Student: How does an antibody grip a helical surface where greasy leucines lie among charged side chains? It has to cover the former without leaving the latter short of polar partners. Our target is a DUF3788 family protein from Blautia, possibly just one domain of it.

Target sequence: MQVYFITLVVIGRKEMREAELLIPLCSDYVQTVFKNTKVGNGQKWLMIEGRDREILQDVFSLLQLRIGK

Starting antibody Fv: VH: QVQLQESGPGLVKPSETLSLTCSVSGASIDNSLSIWIRQPAGKGLEWIGRFDDNGLTDYNPSLRSRVTMSVDTSKNQFSLKLTSVTAADTAVYYCARIPARSSSGPRKEYWGQGTLVTVSS VL: DIQMTQSPATLSASVGDRVSITCRASQSIIAFVAWYQQKPGKAPKLLIYKNEFLASGVPSRFSGSGSGSEFTLTISSLQPDDFAIYYCQQQLYLPWTFGQGTKVEIK

In silico complex, binder last:
């Protein structure tokens, strides 16, 4: 088993539409996590494993959507 | 081998409706973004709209009142209609597809060859 | 709408040169820039997506750099096949918008 970090990325109500528009441009793994994560308290709580550089960039990009709100 | 091909009339009269179809072979249009882009002669590229794998459409606001996209999954085709055309709508029209990726790897993006649509009396 | 401004409009260079094309966004697009190559009579071809990742089948002499609102496409050793028009595109916000293009001419 490779050592990896799990990042919790929260997509809130205000940035949900922006996230939905970006997800098809993300890696397959991030797209799958987004699709399989249920909405809780008006939010999606994405548990993302930092497996490679593209996934890590996706994580940073999604986090920046929330910060800019 | 995935291929996209635009089809439709090359000449459309002003005030009429431009209609184009993109036929996709070699892969299903399910689980992909379906996109229309246009390019007036000697000019840059303009995004028209996209249809995503959740069935949602988004259009360029500059065209939204005149544009409709549709998808026919049984024929593996997606279509564009642009109403009330003028000479400003003369352009090469491209369809494009961004497939869902099934594993890590470089993104693939597929474009048709483009079809010239001329709006003229 | 996010305006994408490319520079230069035209670039003349010799085979083997290192060339760079700059694209500025009117507001931050994080890293959501794509670069396209277009040859006469052909559809655009994706070179770079999300600023730094090479599209399938694209030679490693192409690279992208930058972040936020300023981005650069670099060709490390210009080849005859690289004569074309290059476009940047932002993909963060709808409508997706393209730069006006940069024509690369080979001396």
């Amino acid at each position: 088993m490779q050592v990896y970090f799990i990042t919790l990325v929260v997509i809130g109500r205000k940035e949900m539409r922006e996230a939905e528009l970006l997800i098809p441009l993300c890696s397959d793994y991030v797209q799958t996590v987004f699709k399989n994560t249920k909405v809780g308290n008006g939010q999606k709580w994405l548990m993302i494993e930092g497996r490679d550089r593209e996934i890590l960039q996706d994580v940073f990009s999604l986090l920046q959507l929330r910060i800019g709100k | 081998q995935v291929q996209l091909q635009e089809s439709g009339p090359g000449l459309v009269k002003p005030s009429e409706t431009l209609s184009l179809t993109c036929s996709v072979s070699g892969a299903s249009i399910d689980n992909s973004l379906s996109i229309w882009i246009r390019q007036p002669a000697g000019k840059g590229l303009e995004w028209i709209g996209r249809f995503d794998d959740n069935g949602l459409t988004d259009y360029n606001p500059s065209l939204r009142s005149r544009v409709t996209m549709s998808v026919d999954t049984s024929k593996n085709q997606f279509s564009l209609k642009l109403t009330s055309v003028t000479a400003a709508d003369t352009a090469v029209y491209y369809c494009a597809r961004i497939p869902a990726r099934s594993s890590s790897g470089p993104r693939k993006e597929y474009w048709g060859q483009g079809t010239l649509v001329t709006v003229s009396s | 709408d996010i305006q994408m401004t490319q520079s230069p409009a035209t670039l003349s260079a010799s085979v083997g040169d290192r060339v760079s094309i700059t694209c500025r966004a009117s507001q931050s697009i994080i890293a959501f820039v794509a670069w396209y190559q277009q040859k006469p009579g052909k559809a655009p071809k994706l070179l770079i997506y999300k600023n730094e990742f090479l599209a399938s089948g694209v030679p490693s002499r192409f690279s992208g750099s930058g972040s936020g609102s300023e981005f650069t496409l670099t060709i490390s050793s210009l080849q005859p096949d690289d004569f074309a028009i290059y476009y940047c595109q932002q993909q963060l916000y709808l409508p997706w918008t393209f730069g006006q293009g940069t024509k690369v001419e080979i001396k």

Tutor: Every structure here, and every gain, loss or tie, is computed rather than measured. Numbering runs sequentially along each chain, and each mutant is compared with the parent sequence, meaning the best design so far.

Student: What does heavy-chain T57→I do?

Tutor: Predicted affinity is unchanged. Neither threonine nor isoleucine at this CDR-H2 position keeps in contact with the target, so the extra hydrocarbon has nothing to cover.

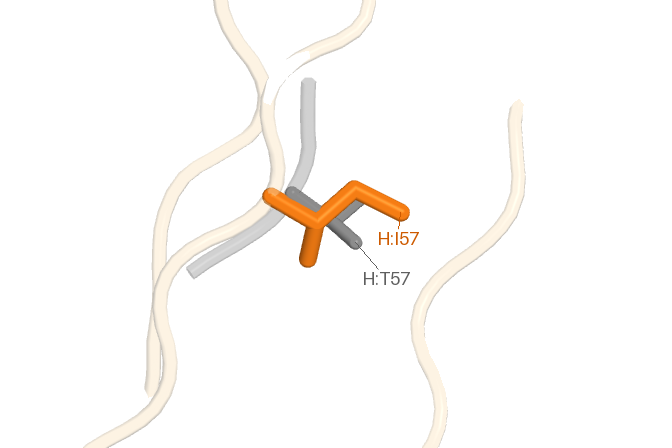
Heavy-chain T57→I, with the old side chain gray and the new one orange; target residues, blue in these close-ups, are too distant to appear. Only one of the repeated predictions is pictured each time, with dashes for its possible hydrogen bonds; some don't hold up in repeat predictions, and the text doesn't count them.

Student: And light-chain F53→Y, in CDR-L2?

Tutor: It ranks lower. Phenylalanine lies against the target's R53, E54 and Q57, whereas tyrosine keeps only E54. Light-chain K50 also loses its packing on E54 and its backbone hydrogen bond to Q57. The added hydroxyl may unsettle the loop's fit.

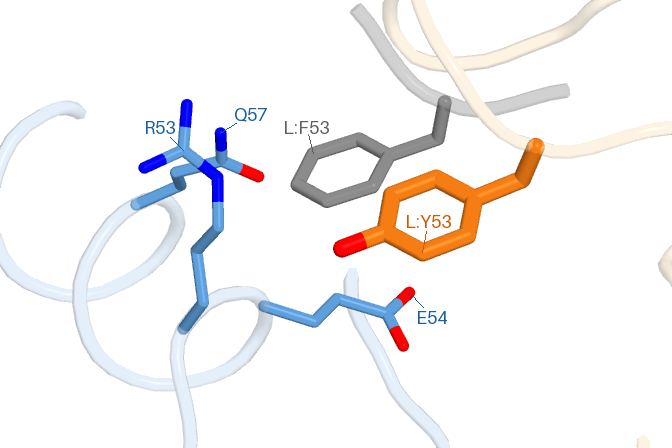
Light-chain F53→Y beside target R53, E54 and Q57.

Student: What about light-chain F32→I?

Tutor: The ranking holds steady. This CDR-L1 ring touches the target's L22, L25 and S61, and isoleucine reaches only S61. New contacts elsewhere, including a backbone hydrogen bond from light-chain I30 to target Q64, may compensate.

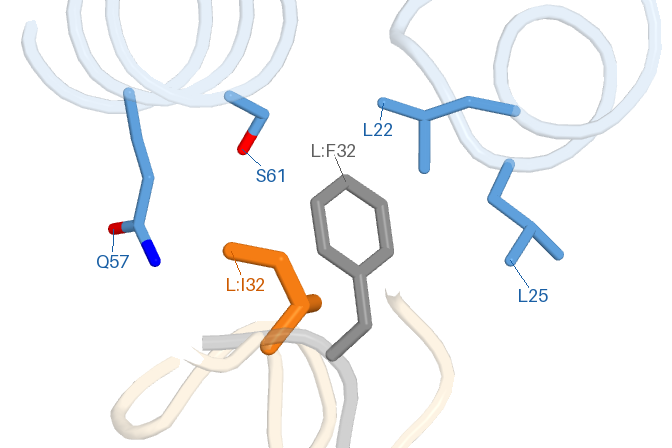
Light-chain F32→I with target L22, L25, Q57 and S61.

Student: How does light-chain Q91→L fare?

Tutor: About level with the parent sequence. Both side chains rest on target L25 from CDR-L3, so glutamine's amide appears dispensable.

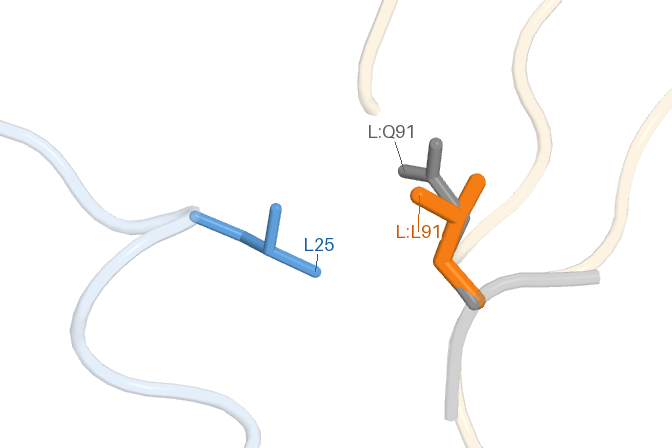
Light-chain Q91→L next to target L25.

Student: Suppose we take light-chain L94→K, in the same loop.

Tutor: That is expected to hurt. Leucine covers target L21, while lysine gives up that contact and brings a positive charge near target R17. Repulsion and lost hydrophobic packing probably both contribute.

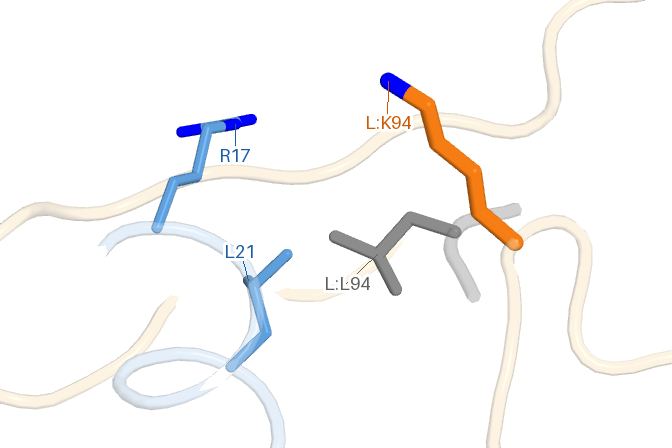
Light-chain L94→K near target R17 and L21.

Student: What happens with heavy-chain R107→V?

Tutor: Predicted affinity is lower. This CDR-H3 arginine only grazes target L25, and valine makes no lasting contact. So small a change in contacts does not really explain the drop.

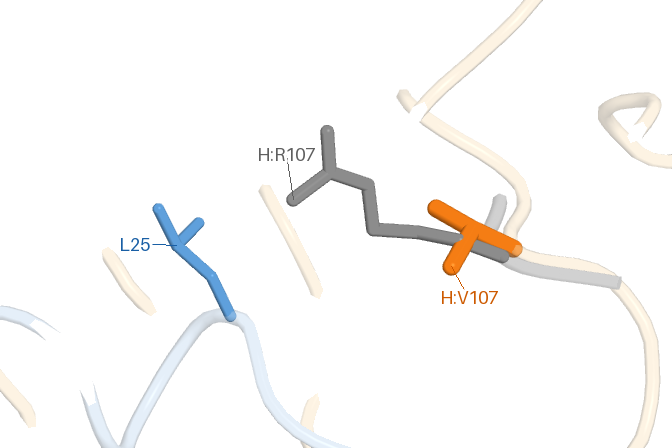
Heavy-chain R107→V with target L25.

Student: And heavy-chain N31→S, in CDR-H1?

Tutor: It makes no predicted difference. Neither of these small polar residues engages the target steadily.

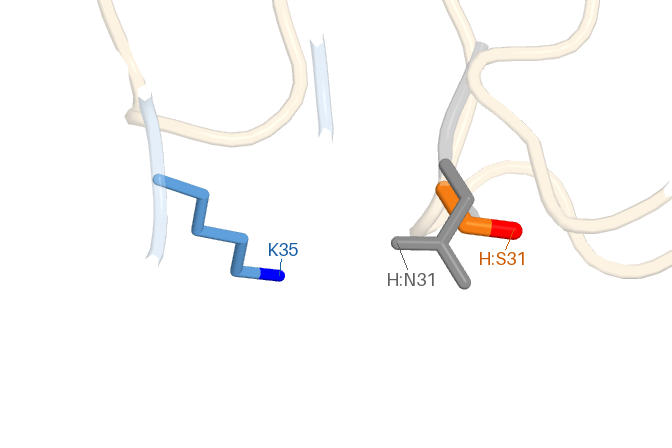
Heavy-chain N31→S with target K35.

Student: How about light-chain L94→I?

Tutor: This mutant ties with the parent sequence. Isoleucine covers target L21 as leucine does. Taken with the lysine result, that suggests hydrophobic character matters here more than exact branching.

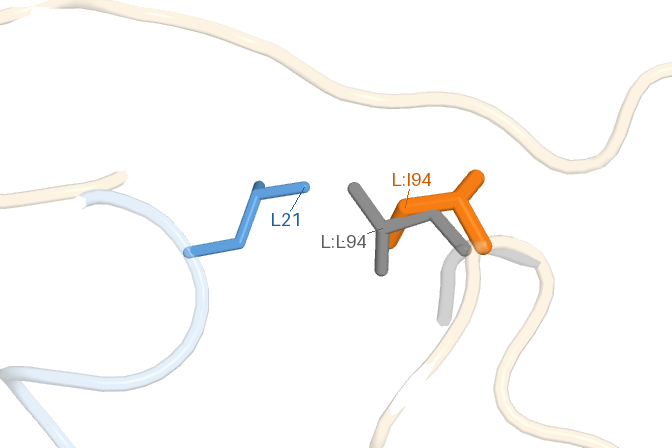
Light-chain L94→I beside target L21.

Student: What does heavy-chain R50→K give?

Tutor: Much lower predicted affinity. From CDR-H2, arginine both lies against target L21 and hydrogen-bonds to its backbone. Lysine loses the bond and hardly reaches L21, and light-chain L92 comes off target L22. Positive charge alone seems unable to replace arginine's longer reach and flat, hydrogen-donating guanidinium group.

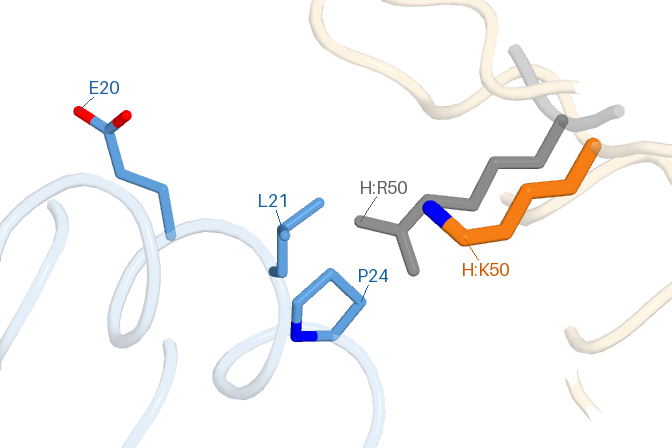
Heavy-chain R50→K with target E20, L21 and P24.

Student: And light-chain Q91→R?

Tutor: It ranks about the same. Arginine still leans on target L25. Heavy-chain R107 now packs on L25 too and hydrogen-bonds to the backbone of target P24 and C26, yet these additions bring no net gain.

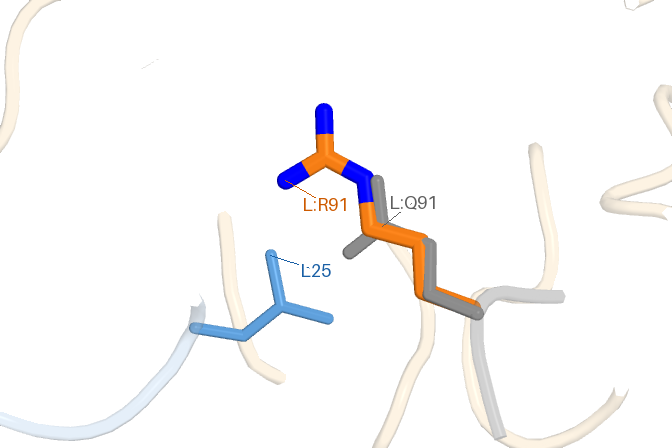
Light-chain Q91→R next to target L25.

Student: What of heavy-chain A100→N, in CDR-H3?

Tutor: The predicted effect is neutral. Alanine brushes target Q31, and asparagine brushes P24 as well, probably too lightly to matter.

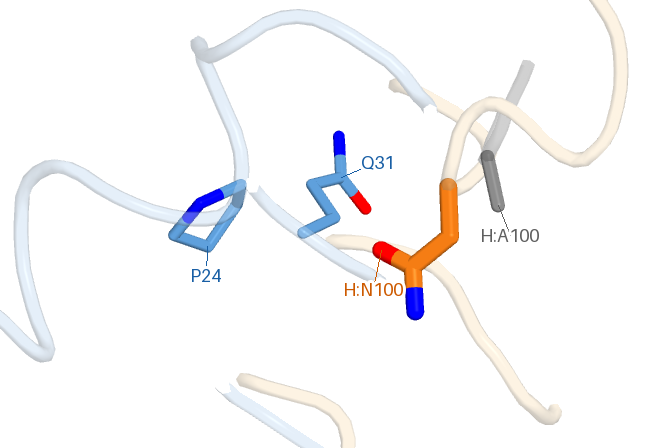
Heavy-chain A100→N near target P24 and Q31.

Student: And its neighbor, heavy-chain R101→Y?

Tutor: Predicted affinity stays where it is. Arginine just skims target D28, whereas tyrosine settles against Q31 and K35. Meanwhile light-chain F53 loses target R53, which may offset the new packing.

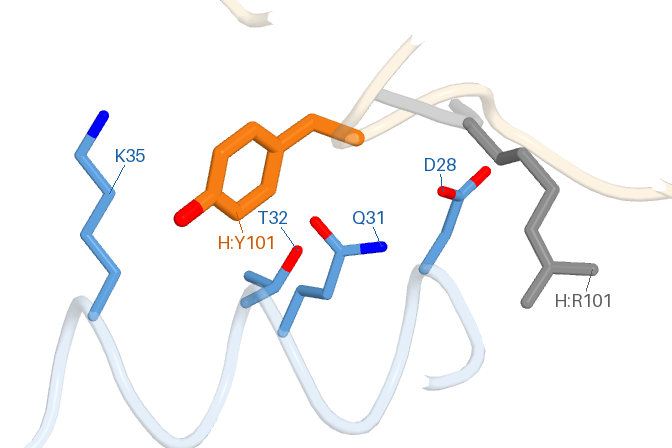
Heavy-chain R101→Y with target D28, Q31, T32 and K35, the old binder laid onto the new pose.

Student: Where does heavy-chain R50→F land?

Tutor: It ranks far lower. The ring still packs on target L21 but cannot donate a hydrogen bond to its backbone. Light-chain contacts with target R53 and Q57 go too, though heavy-chain L56 and T57 gain some. Both replacements for R50 lose that backbone bond, which points to it as an anchor.

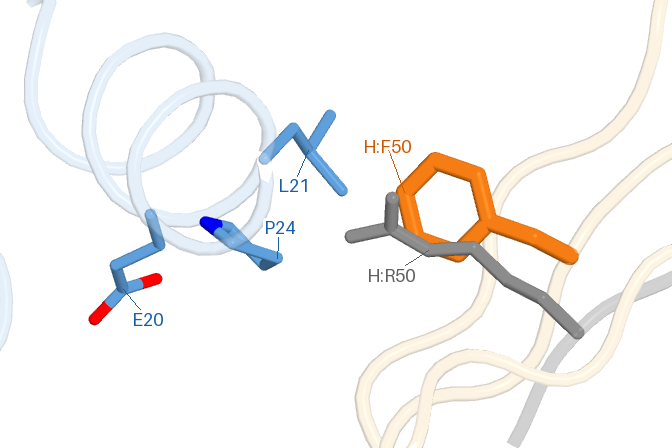
Heavy-chain R50→F with target E20, L21 and P24.

Student: What about light-chain F32→M?

Tutor: Predicted affinity is higher, and this mutant becomes the parent sequence. Methionine keeps target L25, which isoleucine loses, while releasing L22 and S61. Light-chain A31 now meets target Q57, light-chain L92 takes up S61, and heavy-chain T57 gains a backbone hydrogen bond to target R17, although light-chain I30 loses S61 and K50 its bond to Q57. A flexible, unbranched side chain may hold L25 while letting the loops settle better.

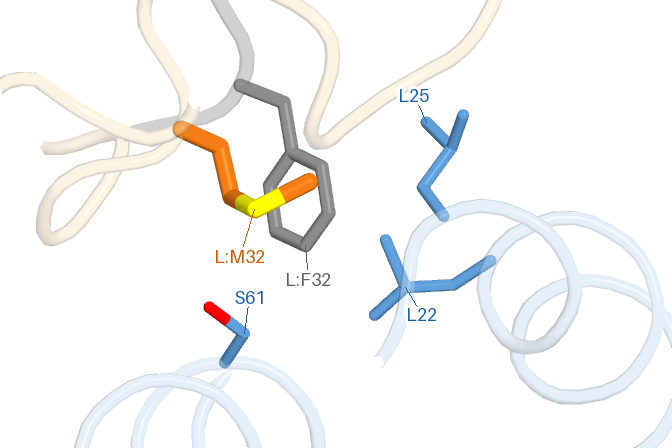
Light-chain F32→M with target L22, L25 and S61.

Student: On that background, what does heavy-chain L56→F do?

Tutor: The ranking barely moves. In the new parent sequence this CDR-H2 leucine spans the target's R17, E20 and L21, while phenylalanine touches only R17. Hydrogen bonds from heavy-chain T57 to R17 and light-chain Y93 to target Q64 also disappear, so the contacts alone would not suggest a tie.

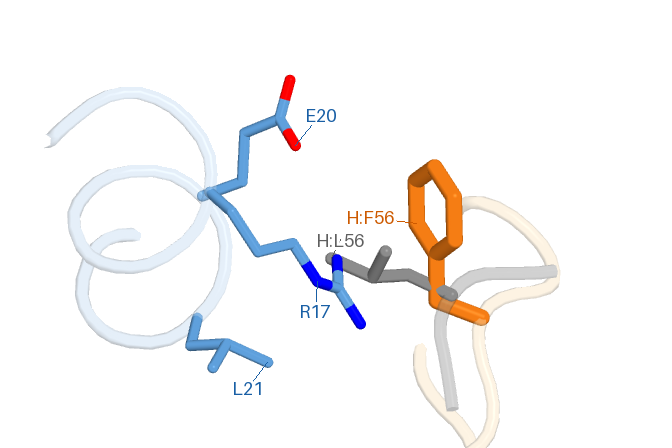
Heavy-chain L56→F beside target R17, E20 and L21.

Student: And light-chain A31→V, in CDR-L1?

Tutor: The swap is expected to hurt. Both residues touch target Q57, but with valine, light-chain L92 leaves target S61 and Q64, and heavy-chain T57 loses its bond to R17. Despite some gains elsewhere, the branched side chain may nudge the antibody out of its better seating.

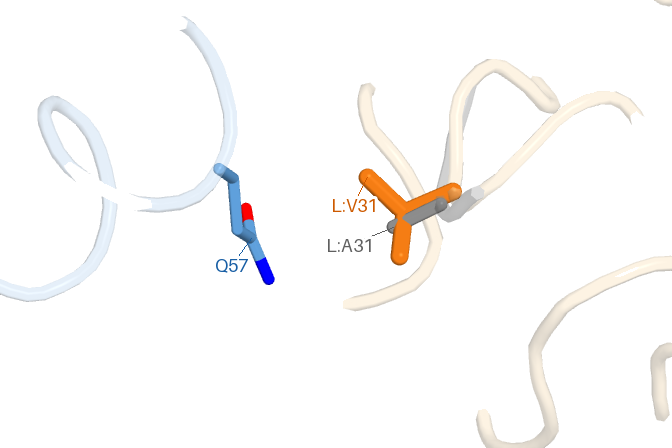
Light-chain A31→V against target Q57.

Student: How does heavy-chain I98→M compare?

Tutor: It ranks alongside the parent sequence. At this CDR-H3 position, methionine turns isoleucine's glancing touch on target L25 into real packing, without predicted benefit. Perhaps L25 is already covered well enough.

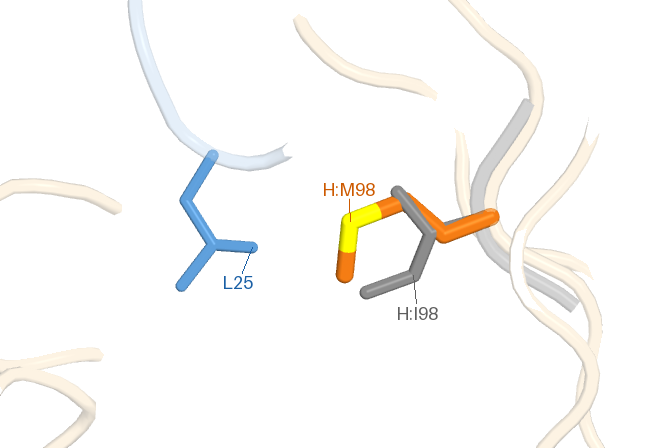
Heavy-chain I98→M near target L25.

Student: What about heavy-chain R101→P?

Tutor: It is expected to help, and it becomes the parent sequence. Arginine, which on this background forms a salt bridge with target E54, gives way to a proline nestled against D28 and Q31. Tyrosine also reaches Q31 without a gain, albeit on the earlier background, so proline's compact shape or its stiffening of CDR-H3 may be what counts.

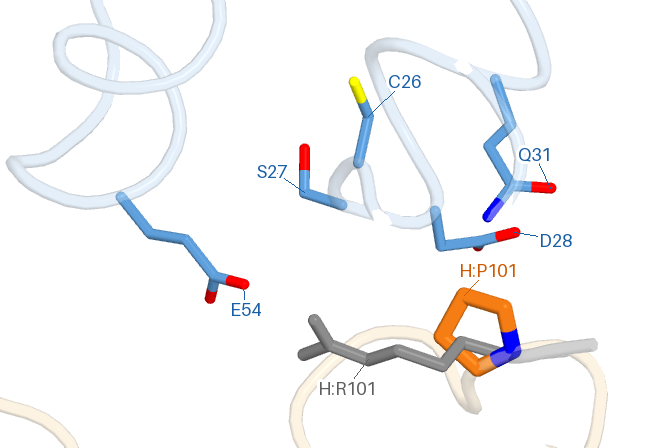
Heavy-chain R101→P with target C26, S27, D28, Q31 and E54.

Student: Which design comes out best overall?

Tutor: The one carrying light-chain F32→M and heavy-chain R101→P. It ranks higher than the start, and its interface is predicted with confidence.

Final sequence: VH: QVQLQESGPGLVKPSETLSLTCSVSGASIDNSLSIWIRQPAGKGLEWIGRFDDNGLTDYNPSLRSRVTMSVDTSKNQFSLKLTSVTAADTAVYYCARIPAPSSSGPRKEYWGQGTLVTVSS VL: DIQMTQSPATLSASVGDRVSITCRASQSIIAMVAWYQQKPGKAPKLLIYKNEFLASGVPSRFSGSGSGSEFTLTISSLQPDDFAIYYCQQQLYLPWTFGQGTKVEIK

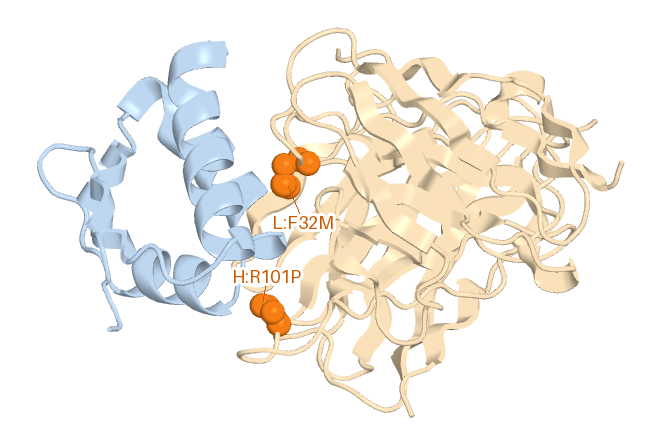
The whole final complex, with the target pale blue, the binder pale orange and the side chains that differ from the start as orange spheres.

Student: So what does this target want from a binder?

Tutor: The predictions favor nonpolar cover for its leucines, with well-placed polar partners around them. Target L21 is best served by arginine at heavy-chain 50, bonding to its backbone, and leucine or isoleucine at light-chain 94. Target L25 favors flexible methionine at light-chain 32, alongside light-chain W96 and a tolerant position 91. Light-chain L92 covers target L22.

Around that core, the model pairs heavy-chain D58 with target R17, light-chain K50 with target E54 and D58, and light-chain E52 with target R53, though no swap tests these salt bridges. The predictions also prefer phenylalanine at light-chain 53, small alanine at light-chain 31, and proline at heavy-chain 101 against target D28 and Q31.

Above all, they argue against replacing heavy-chain R50. They also disfavor lysine at light-chain 94 near target R17, a hydroxyl on light-chain F53, and valine at light-chain 31 or heavy-chain 107. Extra contacts alone do not reliably raise predicted affinity.